# Fitting a minibinder to a Ramlibacter chemotaxis protein

The binder covers a helical surface of a chemotaxis protein from Ramlibacter sp. Leaf400, where leucines and valines lie among polar and charged side chains. It is a 64-residue minibinder that meets this surface with its first two helices and the loop between them.

Target sequence, possibly a single domain: MPLTCPECGGTLSELPVARPPRYRCHTGHAFTATDLVSAQARRNDAALQSSLRVLQVREQLLRRVAAVSRNIGEEAQAQAGLRQAAKVREQARRLAGLLEQETGGA

Starting binder: SLYALVIKAIAEFLKNAKKTGKSSKLIKKFKDFGKELMESLDDDSEEAKQAVKEFNKVIDEVLS

The two are predicted to dock like this:
């Protein structure tokens, strides 16, 4: 796994003879290995939050498509779309709840 | 597929879960949710296949 600076995204170089290992990017940001583990956890949390937004957008799109289907008389297709939207909404709700448990909330 | 992205994010969470101090209950909830999403996956792209393989590997190696 390539090591990248959590501040700027640039490649990290390992500093010589440091114990514990230390890393520095081209722009001067310096990190310990512990810092990088923490930054990886924050990046993963950001990816999970983005995933939540993706599911929410998918639900909204499915509802809009279902409304179009209804307007053109395709009622069975509209109802199938609404059922799928409800499933995605529940998946988003579950992910949101898991993220709340993971972060501990305020 | 959108589900592949979510599955990959969950797998990375699970990969690091014990060293970040997450409870066994939370780990199980994320695992169960990821498995459910894999059952909903309707896409055979290489991205989706890789996400499924990585998730299963994490389950076997990290959570066994």
């Amino acid at each position: 796994m390539p090591l990248t600076c959590p501040e700027c995204g640039g490649t990290l170089s390992e500093l010589p003879v440091a114990r514990p290992p230390r890393y520095r990017c081209h722009t001067g940001h310096a990190f310990t290995a512990t810092d990088l583990v923490s930054a990886q956890a924050r990046r993963n949390d950001a990816a999970l939050q983005s995933s939540l937004r993706v599911l929410q957008v998918r639900e909204q799109l499915l509802r809009r498509v279902a409304a179009v289907s209804r307007n053109i008389g395709e009622e069975a297709q509209a109802q199938a779309g609404l059922r799928q939207a409800a499933k995605v909404r529940e998946q988003a709700r579950r992910l949101a709840g898991l993220l709340e448990q993971e972060t501990g909330g305020a | 597929s959108l589900y592949a992205l979510v599955i990959k994010a969950i797998a990375e969470f699970l990969k690091n879960a014990k060293k970040t101090g997450k409870s066994s209950k939370l780990i199980k909830k994320f695992k169960d949710f990821g498995k459910e999403l894999m059952e909903s996956l309707d896409d055979d792209s290489e991205e989706a296949k890789q996400a499924v393989k990585e998730f299963n590997k994490v389950i076997d190696e990290v959570l066994s």

All structures and outcomes here are computed from models of the interface, not measured. Each variant is made from the best design so far and compared with it, and replacements always refer to the binder.

## 1. E12N/F33Y

How does E12N/F33Y stack up against the starting design on binding?

Prediction: Ahead of it, so both replacements carry forward. In helix 2, Tyr33 keeps the old phenylalanine's packing on target Arg94, Leu95 and Leu98 and adds a hydrogen bond to the backbone of target Gln91. In helix 1, Glu12 rested against target Asn44; Asn12 bonds to it through its backbone, while Ala9 and Phe13 lose such bonds. Tyrosine's hydroxyl plausibly helps, but neither replacement is tested alone.

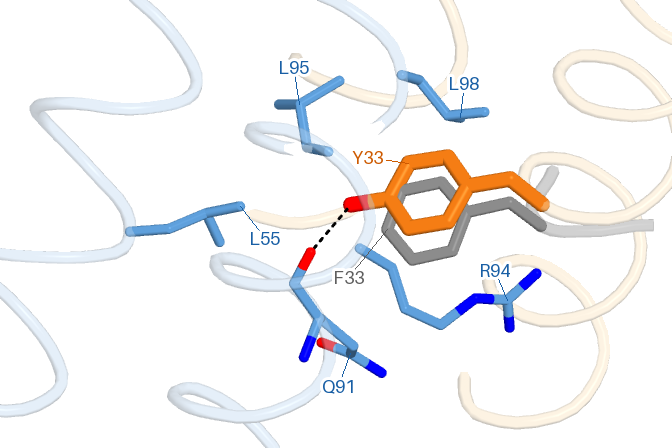
F33Y beside target Gln91, Arg94, Leu95 and Leu98, with the old side chain gray, the new one orange and target residues blue. Here and below, any dashes link polar atoms that lie close in one sampled model; the text follows the consensus of the predictions, so the two can differ.

## 2. L2Y/I10A/L26Y/E36D

Does L2Y/I10A/L26Y/E36D outperform the best design so far?

Prediction: No, it underperforms by a wide margin. Tyr2 gains a hydrogen bond to target Gln84, Tyr26 gains one to the backbone of target Leu98, and Asp36 retains the salt bridge to target Arg94. However, Ala10 hardly reaches target Leu48, which Ile10 covered, and Phe13 and Lys29 lose packing. The new bonds may not repay that loss.

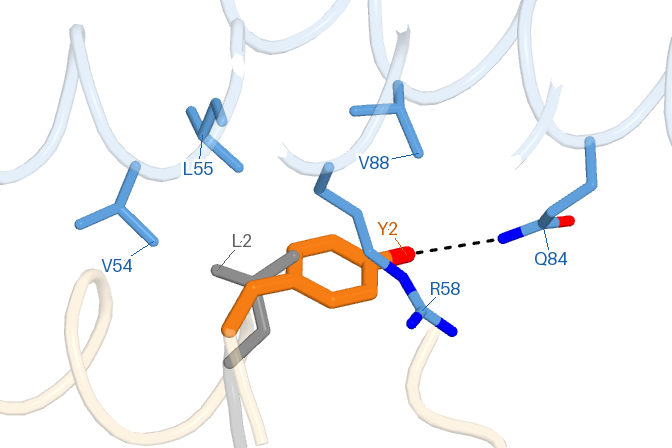
L2Y near target Val54, Leu55, Arg58, Gln84 and Val88.

## 3. K22Y/E36H

What would you expect if K22Y/E36H were applied to the binder?

Prediction: Expect much weaker binding. The loop's Lys22 forms a salt bridge with target Glu102, as helix 2's Glu36 does with target Arg94. Tyr22 and His36 hydrogen-bond to the same partners, with His36 also reaching target Gln91. Giving up both charge pairs is the likely cost.

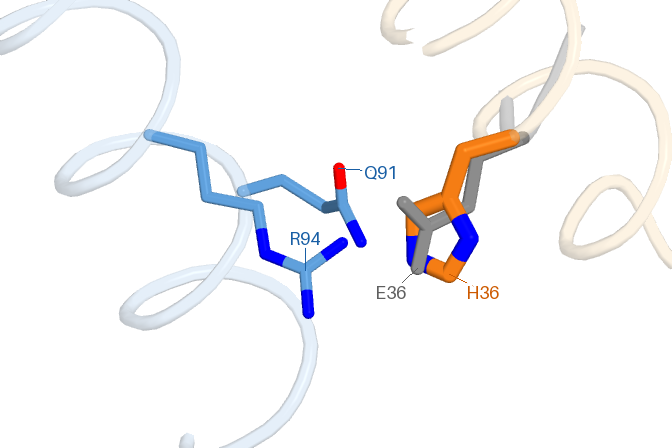
E36H beside target Gln91 and Arg94.

## 4. A9N

Does A9N leave the binder's affinity unchanged?

Prediction: No, affinity increases, and A9N is kept. In helix 1, Ala9 only grazes target Ala47, Leu48 and Ser51. Asn9 packs against Ala47 and hydrogen-bonds to Ser51, suggesting that a small amide fills spare room while satisfying the serine's hydroxyl.

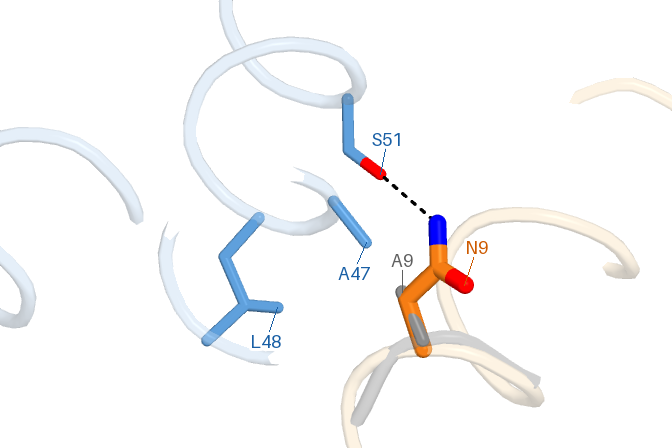
A9N beside target Ala47, Leu48 and Ser51.

## 5. L2I

Would L2I bind the target more weakly than the best design so far, or more strongly?

Prediction: Probably neither, so Leu2 stays. At the start of helix 1, isoleucine trades contact with target Leu55 for target Val54 and still lies against target Arg58. One greasy contact seems to stand in for another.

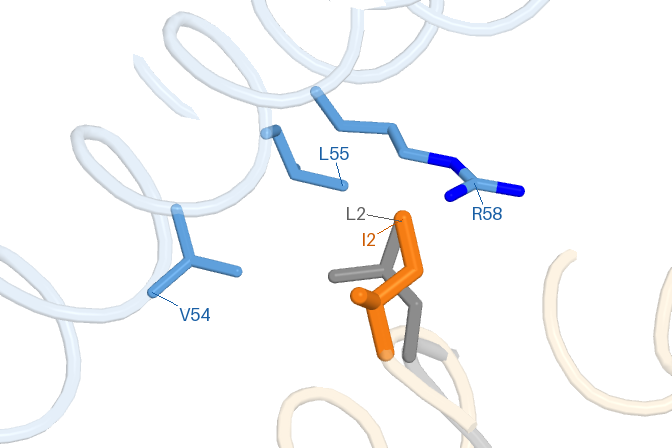
L2I beside target Val54, Leu55 and Arg58.

## 6. L2K/K19Q/Y33F/L37S

Will the target be bound less tightly after L2K/K19Q/Y33F/L37S?

Prediction: Yes, less tightly. Lys2 gives up the packing on target Leu55 and Arg58, whose positive charge may repel it. Phe33 lacks the bond to target Gln91's backbone, and the small Ser37 scarcely reaches that glutamine, where Leu37 packed. Gln19, like Lys19, just brushes target Val37. Several losses could share the blame.

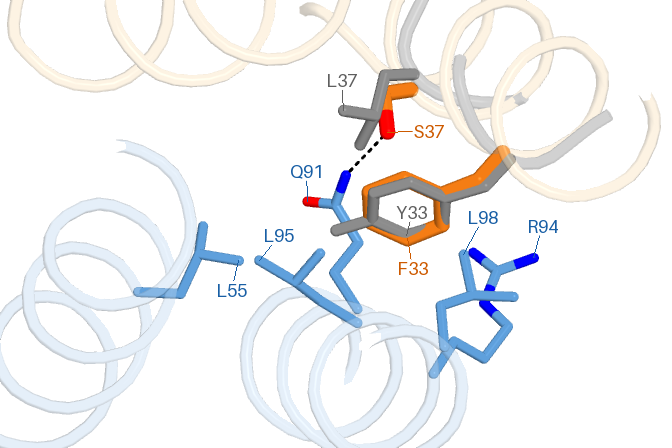
Y33F/L37S near target Gln91, Arg94, Leu95 and Leu98.

## 7. V6I/L26M/F30M/L37F

How does V6I/L26M/F30M/L37F compare with the best design so far?

Prediction: Roughly level, and nothing is kept. Ile6 and Met26 preserve their predecessors' contacts. In helix 2, Met30 holds target Leu98 but loses target Leu48 and Glu102, while Phe37 extends to target Leu55 as Leu2 and Tyr3 leave it. These hydrophobic swaps appear mostly to redistribute the packing.

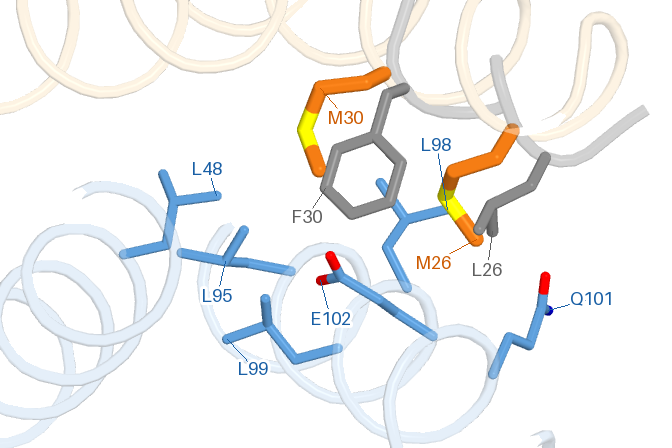
F30M/L26M near target Leu48, Leu98, Gln101 and Glu102.

## 8. L5M/N16T/T20M/K49R

Does L5M/N16T/T20M/K49R outperform the best design so far?

Prediction: Yes, it outperforms, and all four replacements carry forward. Leu5 had no lasting contact, but Met5 lies on target Ser51 and Val54. Thr16 hydrogen-bonds to target Asn44, which Asn16 only skimmed. Met20 spreads beyond Thr20's partner, target Ala41, onto target Val37 and Ser38. Position 49, in helix 3, stays out of the interface. Broader coverage along helix 1 probably explains the gain, with methionine's long, flexible chain supplying reach.

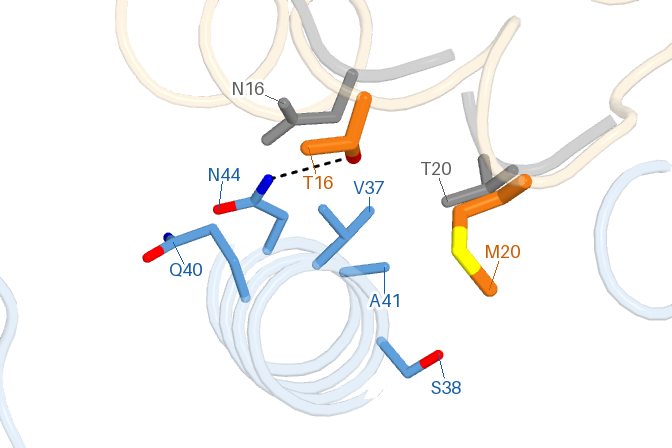
T20M/N16T beside target Val37, Ser38, Ala41 and Asn44.

## 9. L2M/S23P

What would you expect from L2M/S23P?

Prediction: Expect roughly unchanged binding, so neither is adopted. Met2 keeps target Leu55 and Arg58 and exchanges target Val88 for Val54, apparently an even trade. Loop position 23 has no persistent contact as serine or proline.

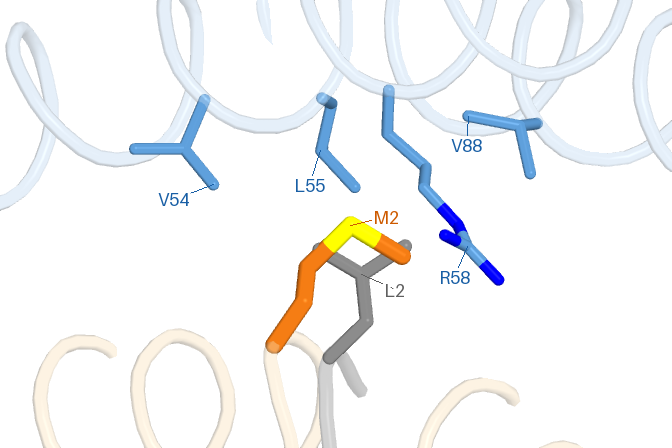
L2M beside target Val54, Leu55, Arg58 and Val88.

## 10. V6I

Does V6I leave the binder's affinity intact?

Prediction: Yes, affinity is about the same, and Val6 stays. Both side chains sit on target Ser51 and Leu55. With isoleucine's extra carbon, neighbors in helix 1 gain hydrogen bonds but shed some packing, changes that may cancel.

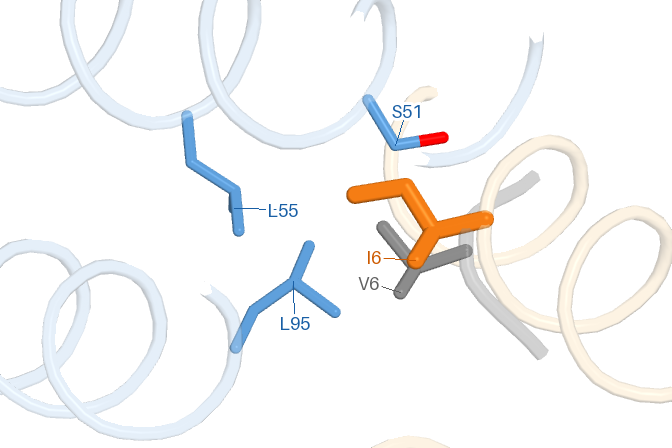
V6I near target Ser51, Leu55 and Leu95.

## 11. I10V

Would I10V bind more weakly than the best design so far, or more strongly?

Prediction: Probably neither; Ile10 remains. The shorter valine nearly loses touch with target Leu48, and Phe30 leaves target Leu99. The contacts do not explain why this costs so little, but it cautions against blaming variant 2 on Ala10 alone.

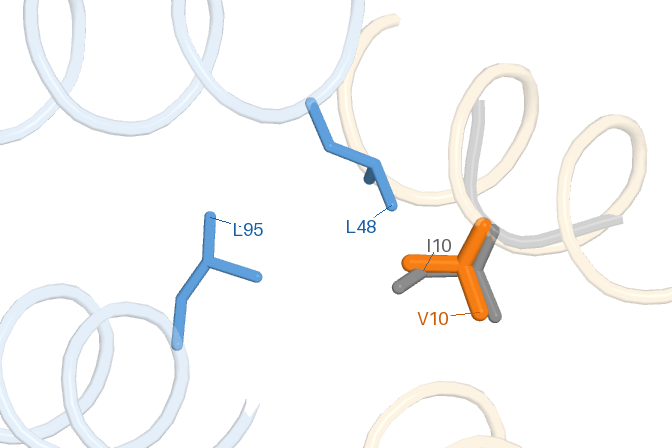
I10V near target Leu48 and Leu95.

## 12. F13H/K19Q/K22R/L26R

Will the target be bound less tightly after F13H/K19Q/K22R/L26R?

Prediction: Yes, less tightly. His13 keeps target Leu48 and bonds to target Asp45, but loses Phe13's packing on target Glu102. Arg22 drops the salt bridge to Glu102; Arg26 takes it over but gives up Leu26's contact with target Gln101. Gln19 still meets target Val37. Polar groups may suit this region less well than phenylalanine and leucine do.

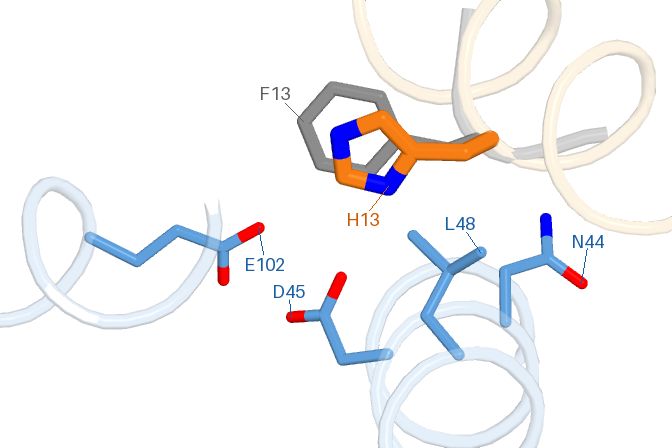
F13H near target Asn44, Asp45, Leu48 and Glu102.

## 13. L2M/V6I

How does L2M/V6I stack up against the best design so far?

Prediction: Roughly level, leaving the design unchanged. Met2 again swaps target Val88 for Val54, and Ile6 covers target Ser51 and Leu55 as valine does. Combining these similar side chains reveals no added benefit.

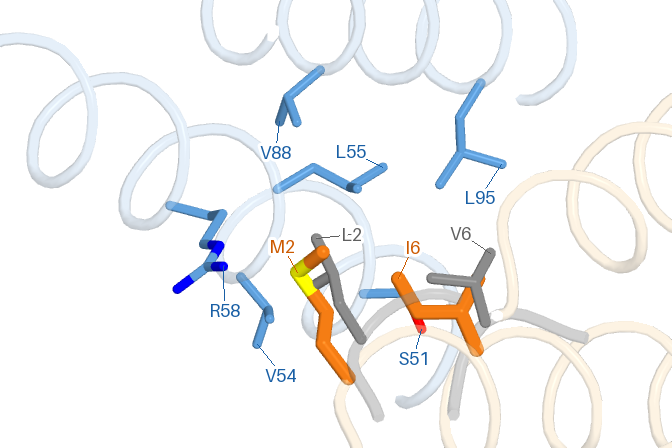
L2M/V6I beside target Ser51, Val54, Leu55, Arg58 and Val88.

## 14. Y3F/N12E/F13Y/M20Y

Does Y3F/N12E/F13Y/M20Y outperform the best design so far?

Prediction: No, it underperforms. Along helix 1, Phe3 adds contact with target Val88 as Leu2 loses it, Glu12 keeps the backbone bond to target Asn44, and Tyr13 packs as Phe13 did. Tyr20 misses target Val37, which methionine reached. Such modest shifts leave the cause unclear.

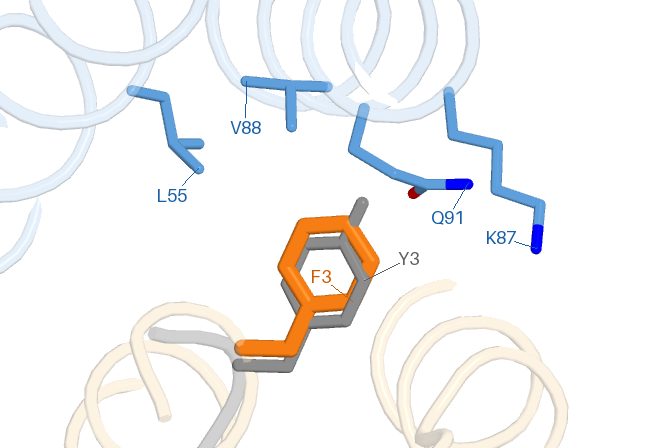
Y3F near target Leu55, Val88 and Gln91.

## 15. V6I/I10V

What would you expect if V6I/I10V were applied?

Prediction: Expect little change, and neither is kept. Ile6 retains target Ser51 and Leu55, while Val10 draws back from target Leu48. Adding a carbon at one position and removing one at the other is tolerated, as each change is alone.

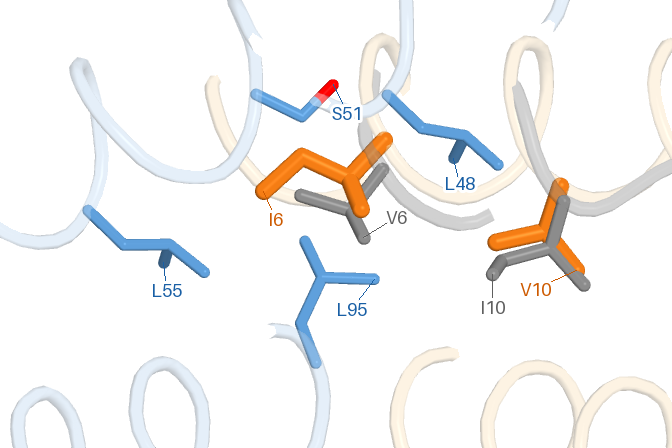
V6I/I10V near target Leu48, Ser51 and Leu55.

## 16. Y33W/E36D

Does Y33W/E36D leave the binder's affinity intact?

Prediction: No, affinity drops. Trp33 keeps the bond to target Gln91's backbone and reaches target Leu55, and Asp36 still pairs with target Arg94. Yet Leu2 loses target Leu55, Arg58 and Val88, gaining only Val54. The bulky indole may displace helix 1, although the shorter aspartate could also contribute.

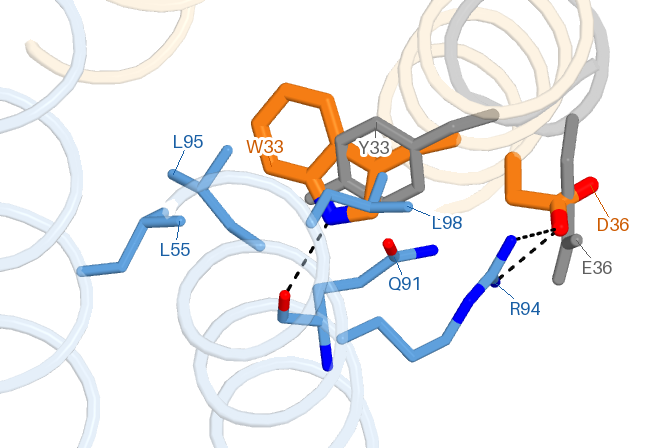
Y33W/E36D beside target Leu55, Gln91, Arg94, Leu95 and Leu98.

## What this target wants

The best design overall is variant 8, carrying L5M/A9N/E12N/N16T/T20M/F33Y/K49R. It is predicted to bind far better than the starting design, with a confidently modelled interface.

Final binder: SLYAMVIKNIANFLKTAKKMGKSSKLIKKFKDYGKELMESLDDDSEEARQAVKEFNKVIDEVLS

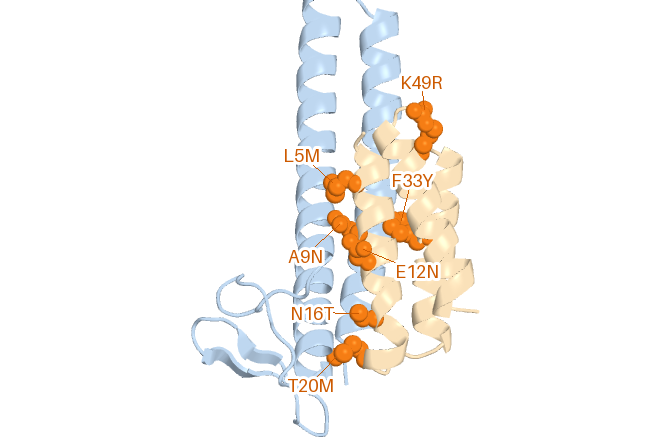
The final complex, with the target pale blue, the binder pale orange and side chains that differ from the start as orange spheres.

The predictions favor hydrophobic side chains over target Leu48, Leu55, Leu95 and Leu98, supplied by binder Leu2, Tyr3, Val6, Ile10, Phe13, Phe30 and Tyr33. Positions 2, 6 and 10 tolerate similar nonpolar residues, and methionines at 5 and 20 widen the coverage.

They also favor well-placed polar partners: Asn9 for target Ser51, Thr16 for target Asn44 and Tyr33 for the backbone of target Gln91. Of these, only Asn9 is shown to help on its own. Binder Lys22 and Glu36 supply opposite charges for target Glu102 and Arg94.

The predictions argue against removing both salt bridges and, less firmly because the replacements came in groups, against polar or charged residues at 2, 13, 26 and 37 or tryptophan at 33. An extra hydrogen bond looks most useful when the surrounding packing and charge pairs survive.